The target was a lysozyme inhibitor LprI N-terminal domain-containing protein from Kingella denitrificans.

Target sequence: MKKYFISMMLLPALAMADGGELARCEQTFRDNMDIMAFPMYCTQNPTTPAQDAALQRHLEALNRCEAFAKRLPQTQYNQMMARLDAYVKPAALKVRALSDRPQEFQQYCTEQLGKAARLLQKY

Starting antibody Fv, numbered sequentially along each chain: VH: EVQLVESGGGLVQPGGSLRLSCAASGFDIDFYFMSWVRQAPGKGLEWVANIGLGGNKKYYLDSLKGRFTISRDNAKNSLYLQMNSLRAEDTAVYYCARDPLFLFLSKNPWGQGTLVTVSS VL: DIQMTQSPSSLSASVGDRVTITCRASQGILLFLAWYQQKPGKAPKLLLYATSNLQSGVPSRFSGSGSGTDFTLTISSLQPEDFATYYCQQYLTYPYTFGQGTKVEIK

The two are predicted to dock like this:
Amino acid sequence: MKKYFISMMLLPALAMADGGELARCEQTFRDNMDIMAFPMYCTQNPTTPAQDAALQRHLEALNRCEAFAKRLPQTQYNQMMARLDAYVKPAALKVRALSDRPQEFQQYCTEQLGKAARLLQKY
Amino acid sequence: EVQLVESGGGLVQPGGSLRLSCAASGFDIDFYFMSWVRQAPGKGLEWVANIGLGGNKKYYLDSLKGRFTISRDNAKNSLYLQMNSLRAEDTAVYYCARDPLFLFLSKNPWGQGTLVTVSS
Amino acid sequence: DIQMTQSPSSLSASVGDRVTITCRASQGILLFLAWYQQKPGKAPKLLLYATSNLQSGVPSRFSGSGSGTDFTLTISSLQPEDFATYYCQQYLTYPYTFGQGTKVEIK
């Protein structure tokens, strides 16, 4: 019992270190969908020159997270990719459903561009 | 594994039409912006068109607007390029690819290309 | 439209040489820059994206740097399989544009 407790304490500490960076990087990948990919449905240029510094820092964070993701065990990488796919699917379905609803599409775009600007500020 | 396979190229007379197809496997195109890129014989790469997630937003090289139409059929996991009023300068190998914005988190497949020859 | 200008248009080098190719954008593109390698009769192969990220399976002798308007692809020790044409591409805004290419030839 005490041997298992010591091993469990070491395992959670190591998992928390990796799990913390995994969670931050997964969120950074999600942010990229909301900052760059989804707003492009609404406008060709979803960001403004005033946002360039924050966008640069976001891109630098993405590059660090890509390097981290390349070091993940294949199982953890596949699980992260599955969660990111599940994040993207509802957004794609929503955009498709709005294609024939111009007022609702405009409201979506106002909200999505606002979300992108807000997410950029945290970088 | 992630693959893209282009088809539908061939020989066509000036003023003719051709429809290119791109079949995807190993990923769901439903969630990606998709691109067509072309390369004239002995020339560099030229971006042709992109299509957004729902297919509502389509972007083209300005000189091709009105002649080329990009489309997607997400149920068939396929991308298309309808080319009308073809000209000799449209002679090229045509490639499909995912939009570079999605290069994070995934491999970047290009197909092998399909040759379009516009000649009398 | 954003113009991408590569330099040089071609170069000759020997195996083991350090090779540097530059790419200049006509206006700022932040880090939205990719590098491709293409051999005759083949599809382009992505080497680097977001300026400095190596695509999976690309050797570490390839590296990228720059930001804004000035970008560099470096091959630290040229290998026989690296003789090819290299393209940069900006993907900040449509239309996406490629540089004209740099042909790397055996000396």

All structures and binding outcomes described here were computed, and none was measured experimentally.

Heavy D30Q left the modelled interaction essentially unchanged. In CDR-H1, Asp30 had formed a salt bridge with target Arg96, and Gln30 made a hydrogen bond to the same residue. A neutral polar partner apparently served about as well as a charged one. The starting design remained the baseline.

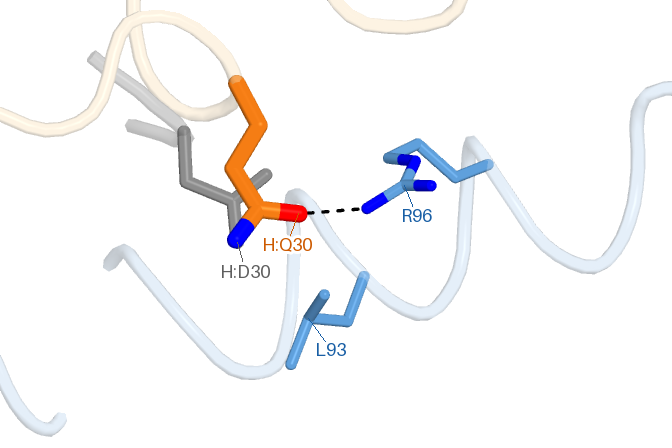
Heavy D30Q is shown with target Leu93 and Arg96, with the old side chain in gray, the new one in orange and target residues in blue. Dashes in these pictures mark polar contacts in a single prediction; the text follows the consensus of the predictions, so the two can differ.

With light Y49F/L54F, the modelled interface deteriorated. Framework Tyr49 had both rested against target Glu66 and hydrogen-bonded to it, whereas phenylalanine, lacking the hydroxyl, kept only the packing. In CDR-L2, Phe54 preserved the backbone hydrogen bond from Leu54 to target Lys70. Elsewhere, heavy Lys57 lost contact with target Cys42, and light Tyr94 lost its backbone bond to target Gln44. The missing hydroxyl was a plausible cause, although neither change was tested alone.

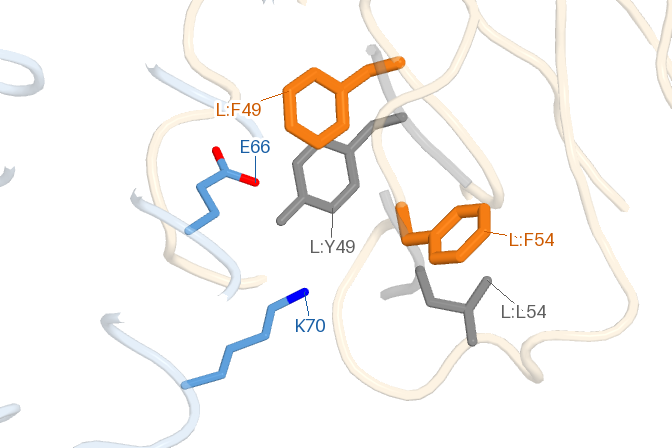
Light Y49F/L54F is shown with target Glu66 and Lys70.

Heavy Y59H/L105V made the modelled interaction weaker. Tyr59 in CDR-H2 had hydrogen-bonded to the backbone of target Met40 and lain against target Gln44, while histidine only grazed Gln44. In CDR-H3, Leu105 had packed against target Phe29 and Met81, its backbone bonding to target Glu66 and Tyr77. Valine retained only the Met81 and Tyr77 contacts, and light Phe32 also lost target Leu55. Both shorter side chains seemed to lack the necessary reach, and the pair was dropped.

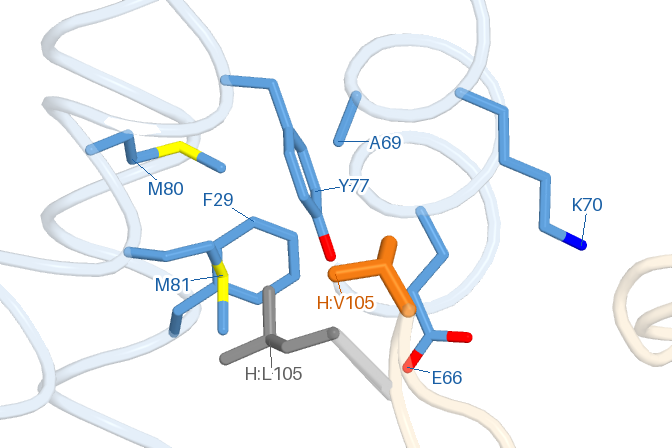
Heavy L105V is shown with target Phe29, Glu66, Ala69, Lys70, Tyr77, Met80 and Met81.

Heavy N56R/S106Y made the modelled interaction stronger. Asn56 in CDR-H2 had simply rested on target Ser99; the longer arginine kept that contact, hydrogen-bonded to the Ser99 backbone and reached target Phe105. In CDR-H3, Ser106 had scarcely met target Tyr77, but tyrosine packed against target Met81 and hydrogen-bonded to target Asp85. Heavy Leu105 gained contact with target Met80, while heavy Tyr59 lost its bond to target Met40. Either larger residue could have helped by combining packing with a polar contact. This variant became the baseline.

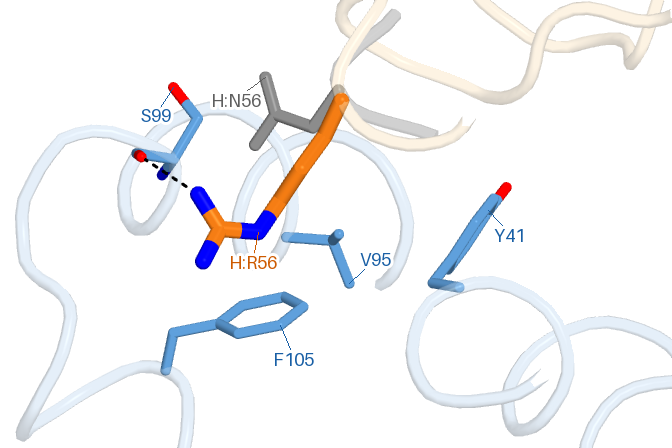
Heavy N56R is shown with target Tyr41, Val95, Ser99 and Phe105.

The modelled interface deteriorated with heavy G54L. Gly54 in CDR-H2 had no persistent target contact, and leucine settled against target Tyr41, Arg96 and Ser99. Nearby heavy Arg56, however, lost target Phe105. In this background the added packing may not have offset the adjustment of its neighbour, and glycine was retained.

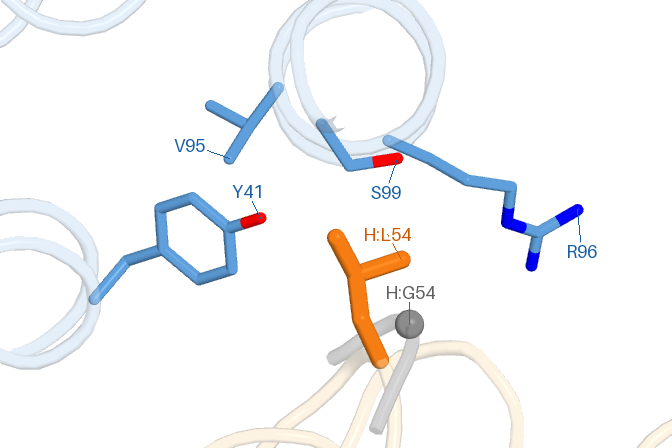
Heavy G54L is shown with target Tyr41, Val95, Arg96 and Ser99.

Light Y96V gave a weaker modelled interaction. Neither tyrosine nor valine at this CDR-L3 position touched the target consistently, so the contacts did not explain the result. The aromatic ring may have supported the surrounding antibody loops.

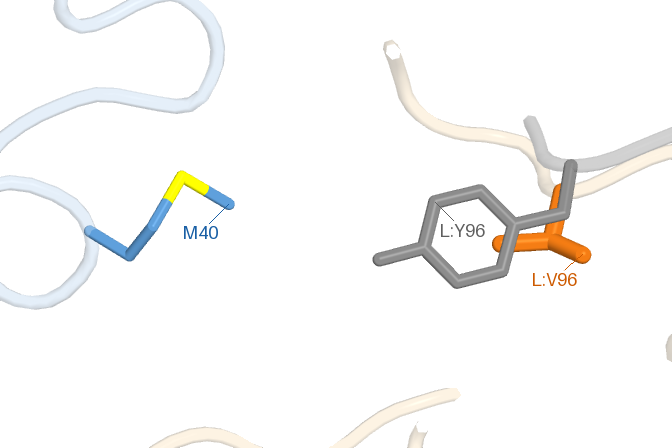
Light Y96V is shown with target Met40.

When heavy L53E was combined with light N53Y, the modelled interface deteriorated sharply. Heavy Leu53 in CDR-H2 had packed against target Tyr41 and Ala92, and light Asn53 in CDR-L2 had hydrogen-bonded to target Asn63 while lying against it and Glu66. The variant bound in a different predicted pose, with heavy Glu53 forming a salt bridge to target Lys89 and light Tyr53 resting on target Met40. Charge at a nonpolar contact, bulk at a polar one, or both may have disfavored the original arrangement.

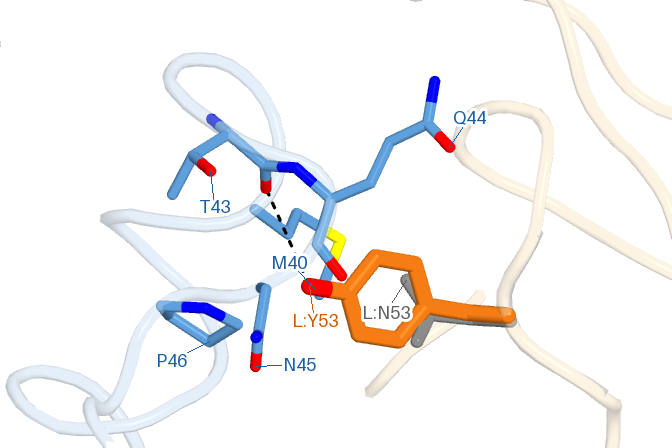
Light N53Y is shown with target Met40, Thr43, Gln44, Asn45 and Pro46, with the old binder superimposed on the new pose.

Heavy Y106F together with light Y96V also weakened the modelled interaction. Heavy Phe106 still packed against target Met81 but could not hydrogen-bond to target Asp85, and light position 96 again made no lasting contact. Heavy Leu105 lost target Met80 and light Asn53 lost its packing against target Asn63, although light Tyr94 gained a backbone bond to target Asn45. Because Y96V had been unfavorable alone, the cost of removing the Tyr106 hydroxyl remained uncertain.

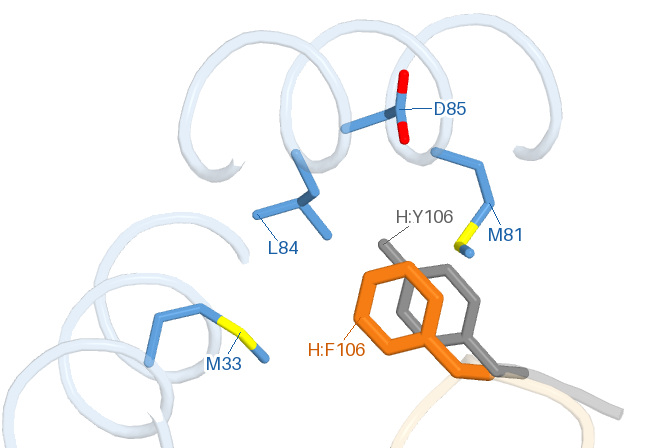
Heavy Y106F is shown with target Met33, Met81, Leu84 and Asp85.

The modelled interface improved with light L92R. Leu92 in CDR-L3 had made no sustained target contact, whereas arginine formed a salt bridge with target Asp52 and a hydrogen bond to target Thr47, in a loop. Adjacent light Thr93 lost its bond to target Asn45. A long, positively charged side chain appeared to suit this acidic, polar patch, and the change joined the baseline.

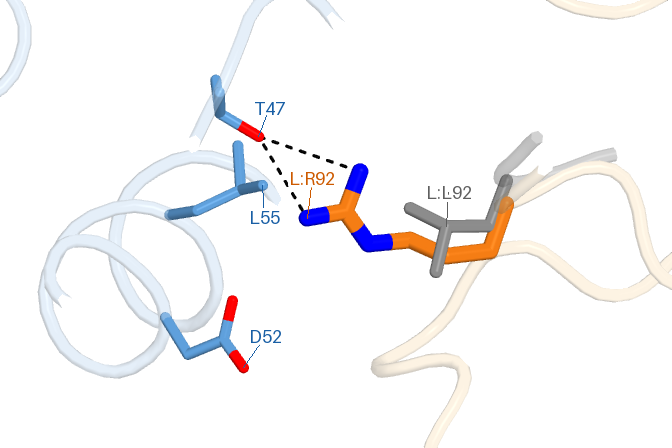
Light L92R is shown with target Thr47, Asp52 and Leu55.

Heavy L101F/F104Y, both in CDR-H3, made no appreciable difference to the modelled interaction. Phe101 packed against target Met36 and Met40, as leucine had. Phe104 had contacted target Leu62, and tyrosine added packing against target Phe29, Asn63 and Glu66, with a hydrogen bond to Asn63. The extra contacts brought no predicted net benefit, and the pair was not kept.

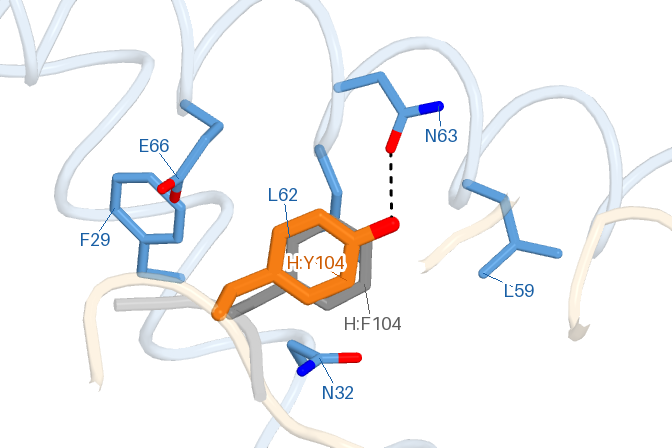
Heavy F104Y is shown with target Phe29, Asn32, Leu59, Leu62, Asn63 and Glu66.

Heavy D30N with light A50P produced a much weaker modelled interaction. Heavy Asn30 stayed against target Arg96, exchanging the salt bridge for a hydrogen bond. In CDR-L2, the backbone of light Ala50 had bonded to target Asn63, which proline only brushed. Heavy Leu105 lost its backbone bonds to target Glu66 and Tyr77, and heavy Arg56 lost a bond to the target Leu98 backbone, while heavy Phe102 gained target Tyr41. Proline, which is rigid and has no backbone NH, was the likelier cause given the earlier tolerance of D30Q, but it was not isolated.

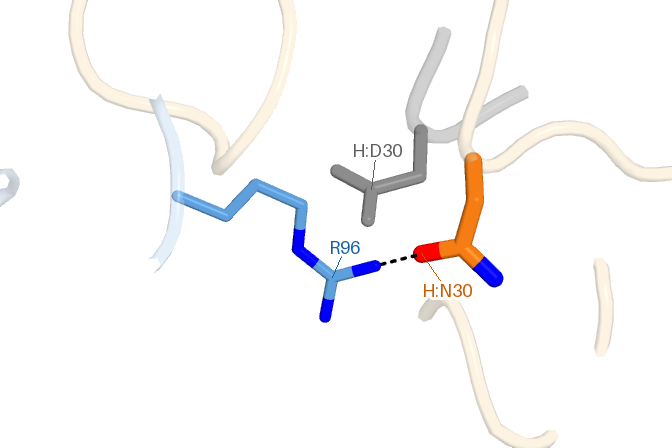
Heavy D30N is shown with target Arg96.

With heavy G54L/N108H, the modelled interaction became stronger. Leu54, replacing the noncontacting glycine, packed against target Tyr41, Val95 and Arg96. Neither asparagine nor histidine at CDR-H3 position 108 engaged the target steadily. Heavy Phe31 gained target Arg96, heavy Leu53 gained target Met40, and heavy Phe102 formed a backbone bond to target Asn32. Heavy Asp30 lost its packing against Arg96, and heavy Arg56 lost its contacts with target Leu98 and Ser99.

G54L alone had been unfavorable before light L92R was adopted, so the gain could have reflected the new background, an indirect effect of His108, or both. The two changes entered the baseline together.

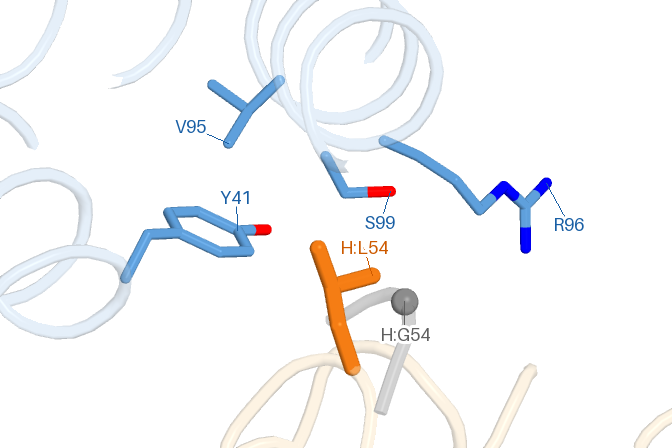
Heavy G54L is shown with target Tyr41, Val95, Arg96 and Ser99.

The modelled interface held steady with heavy F102Y. Both CDR-H3 residues packed against target Met36, Ala37 and Met40 and bonded through the backbone to target Asn32. The hydroxyl found no new partner, and phenylalanine was retained.

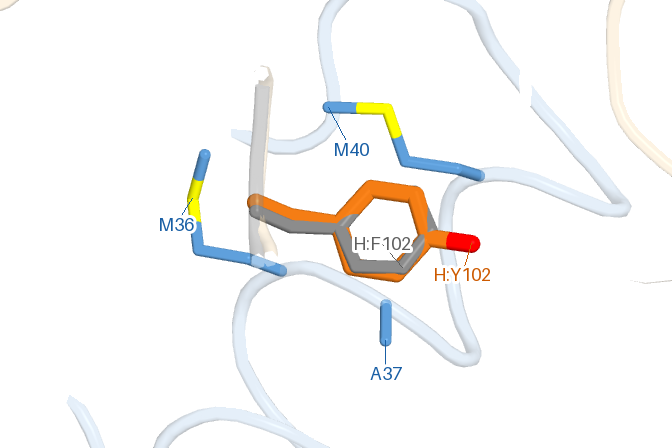
Heavy F102Y is shown with target Met36, Ala37 and Met40.

For heavy F102L with light N53T, the modelled interface deteriorated. Heavy Leu102 reproduced the contacts of phenylalanine. Light Thr53 kept the hydrogen bond to target Asn63 and the packing against target Glu66, but no longer packed against Asn63, which heavy Phe104 now touched. Heavy Phe31 lost target Arg96, and heavy Leu53 lost target Met40. Either substitution may have loosened the fit, and neither was kept.

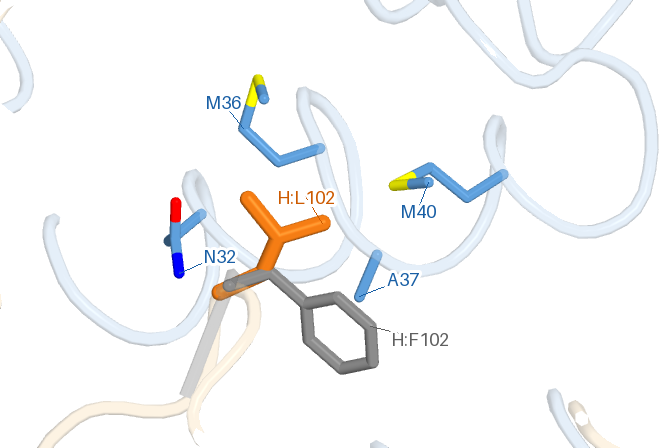
Heavy F102L is shown with target Asn32, Met36, Ala37 and Met40.

The best design carried heavy G54L/N56R/S106Y/N108H and light L92R. Its interface was confidently predicted, and its modelled interaction was far stronger than that of the starting design.

Final sequence: VH: EVQLVESGGGLVQPGGSLRLSCAASGFDIDFYFMSWVRQAPGKGLEWVANIGLLGRKKYYLDSLKGRFTISRDNAKNSLYLQMNSLRAEDTAVYYCARDPLFLFLYKHPWGQGTLVTVSS VL: DIQMTQSPSSLSASVGDRVTITCRASQGILLFLAWYQQKPGKAPKLLLYATSNLQSGVPSRFSGSGSGTDFTLTISSLQPEDFATYYCQQYRTYPYTFGQGTKVEIK

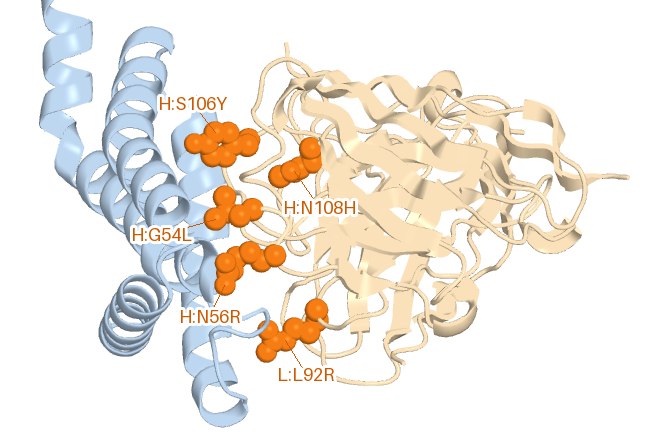
The final complex is shown with the target in pale blue, the binder in pale orange and the side chains that differ from the start as orange spheres.

Overall, the predictions favored hydrophobic side chains over the nonpolar parts of the target helices. Heavy Leu53, Leu101 and an aromatic residue at 102 covered target Met40 and its surroundings, while heavy Phe104 and Leu105 met target Phe29, with Leu105 extending to Met80 and Met81. Light Leu30, Leu31 and Phe32 covered target Leu55 and Leu59. Heavy Leu54 fitted beside target Tyr41 and Val95, but was favored only in combination.

Around this core, the models favored polar groups that reached specific partners: light Arg92 for target Asp52, heavy Tyr106 for Asp85, light Tyr49 for Glu66, light Asn53 for Asn63 and heavy Tyr59 for Gln44. Heavy Arg56 suited the region near target Phe105, and either aspartate or glutamine at heavy 30 suited target Arg96.

The clearest single change to avoid was valine at light 96, despite its lack of direct contact. On the evidence of paired changes, the predictions also disfavored proline at light 50, glutamate at heavy 53 alongside tyrosine at light 53, and shorter side chains at heavy 59 and 105. Added contacts alone did not ensure a stronger modelled interaction.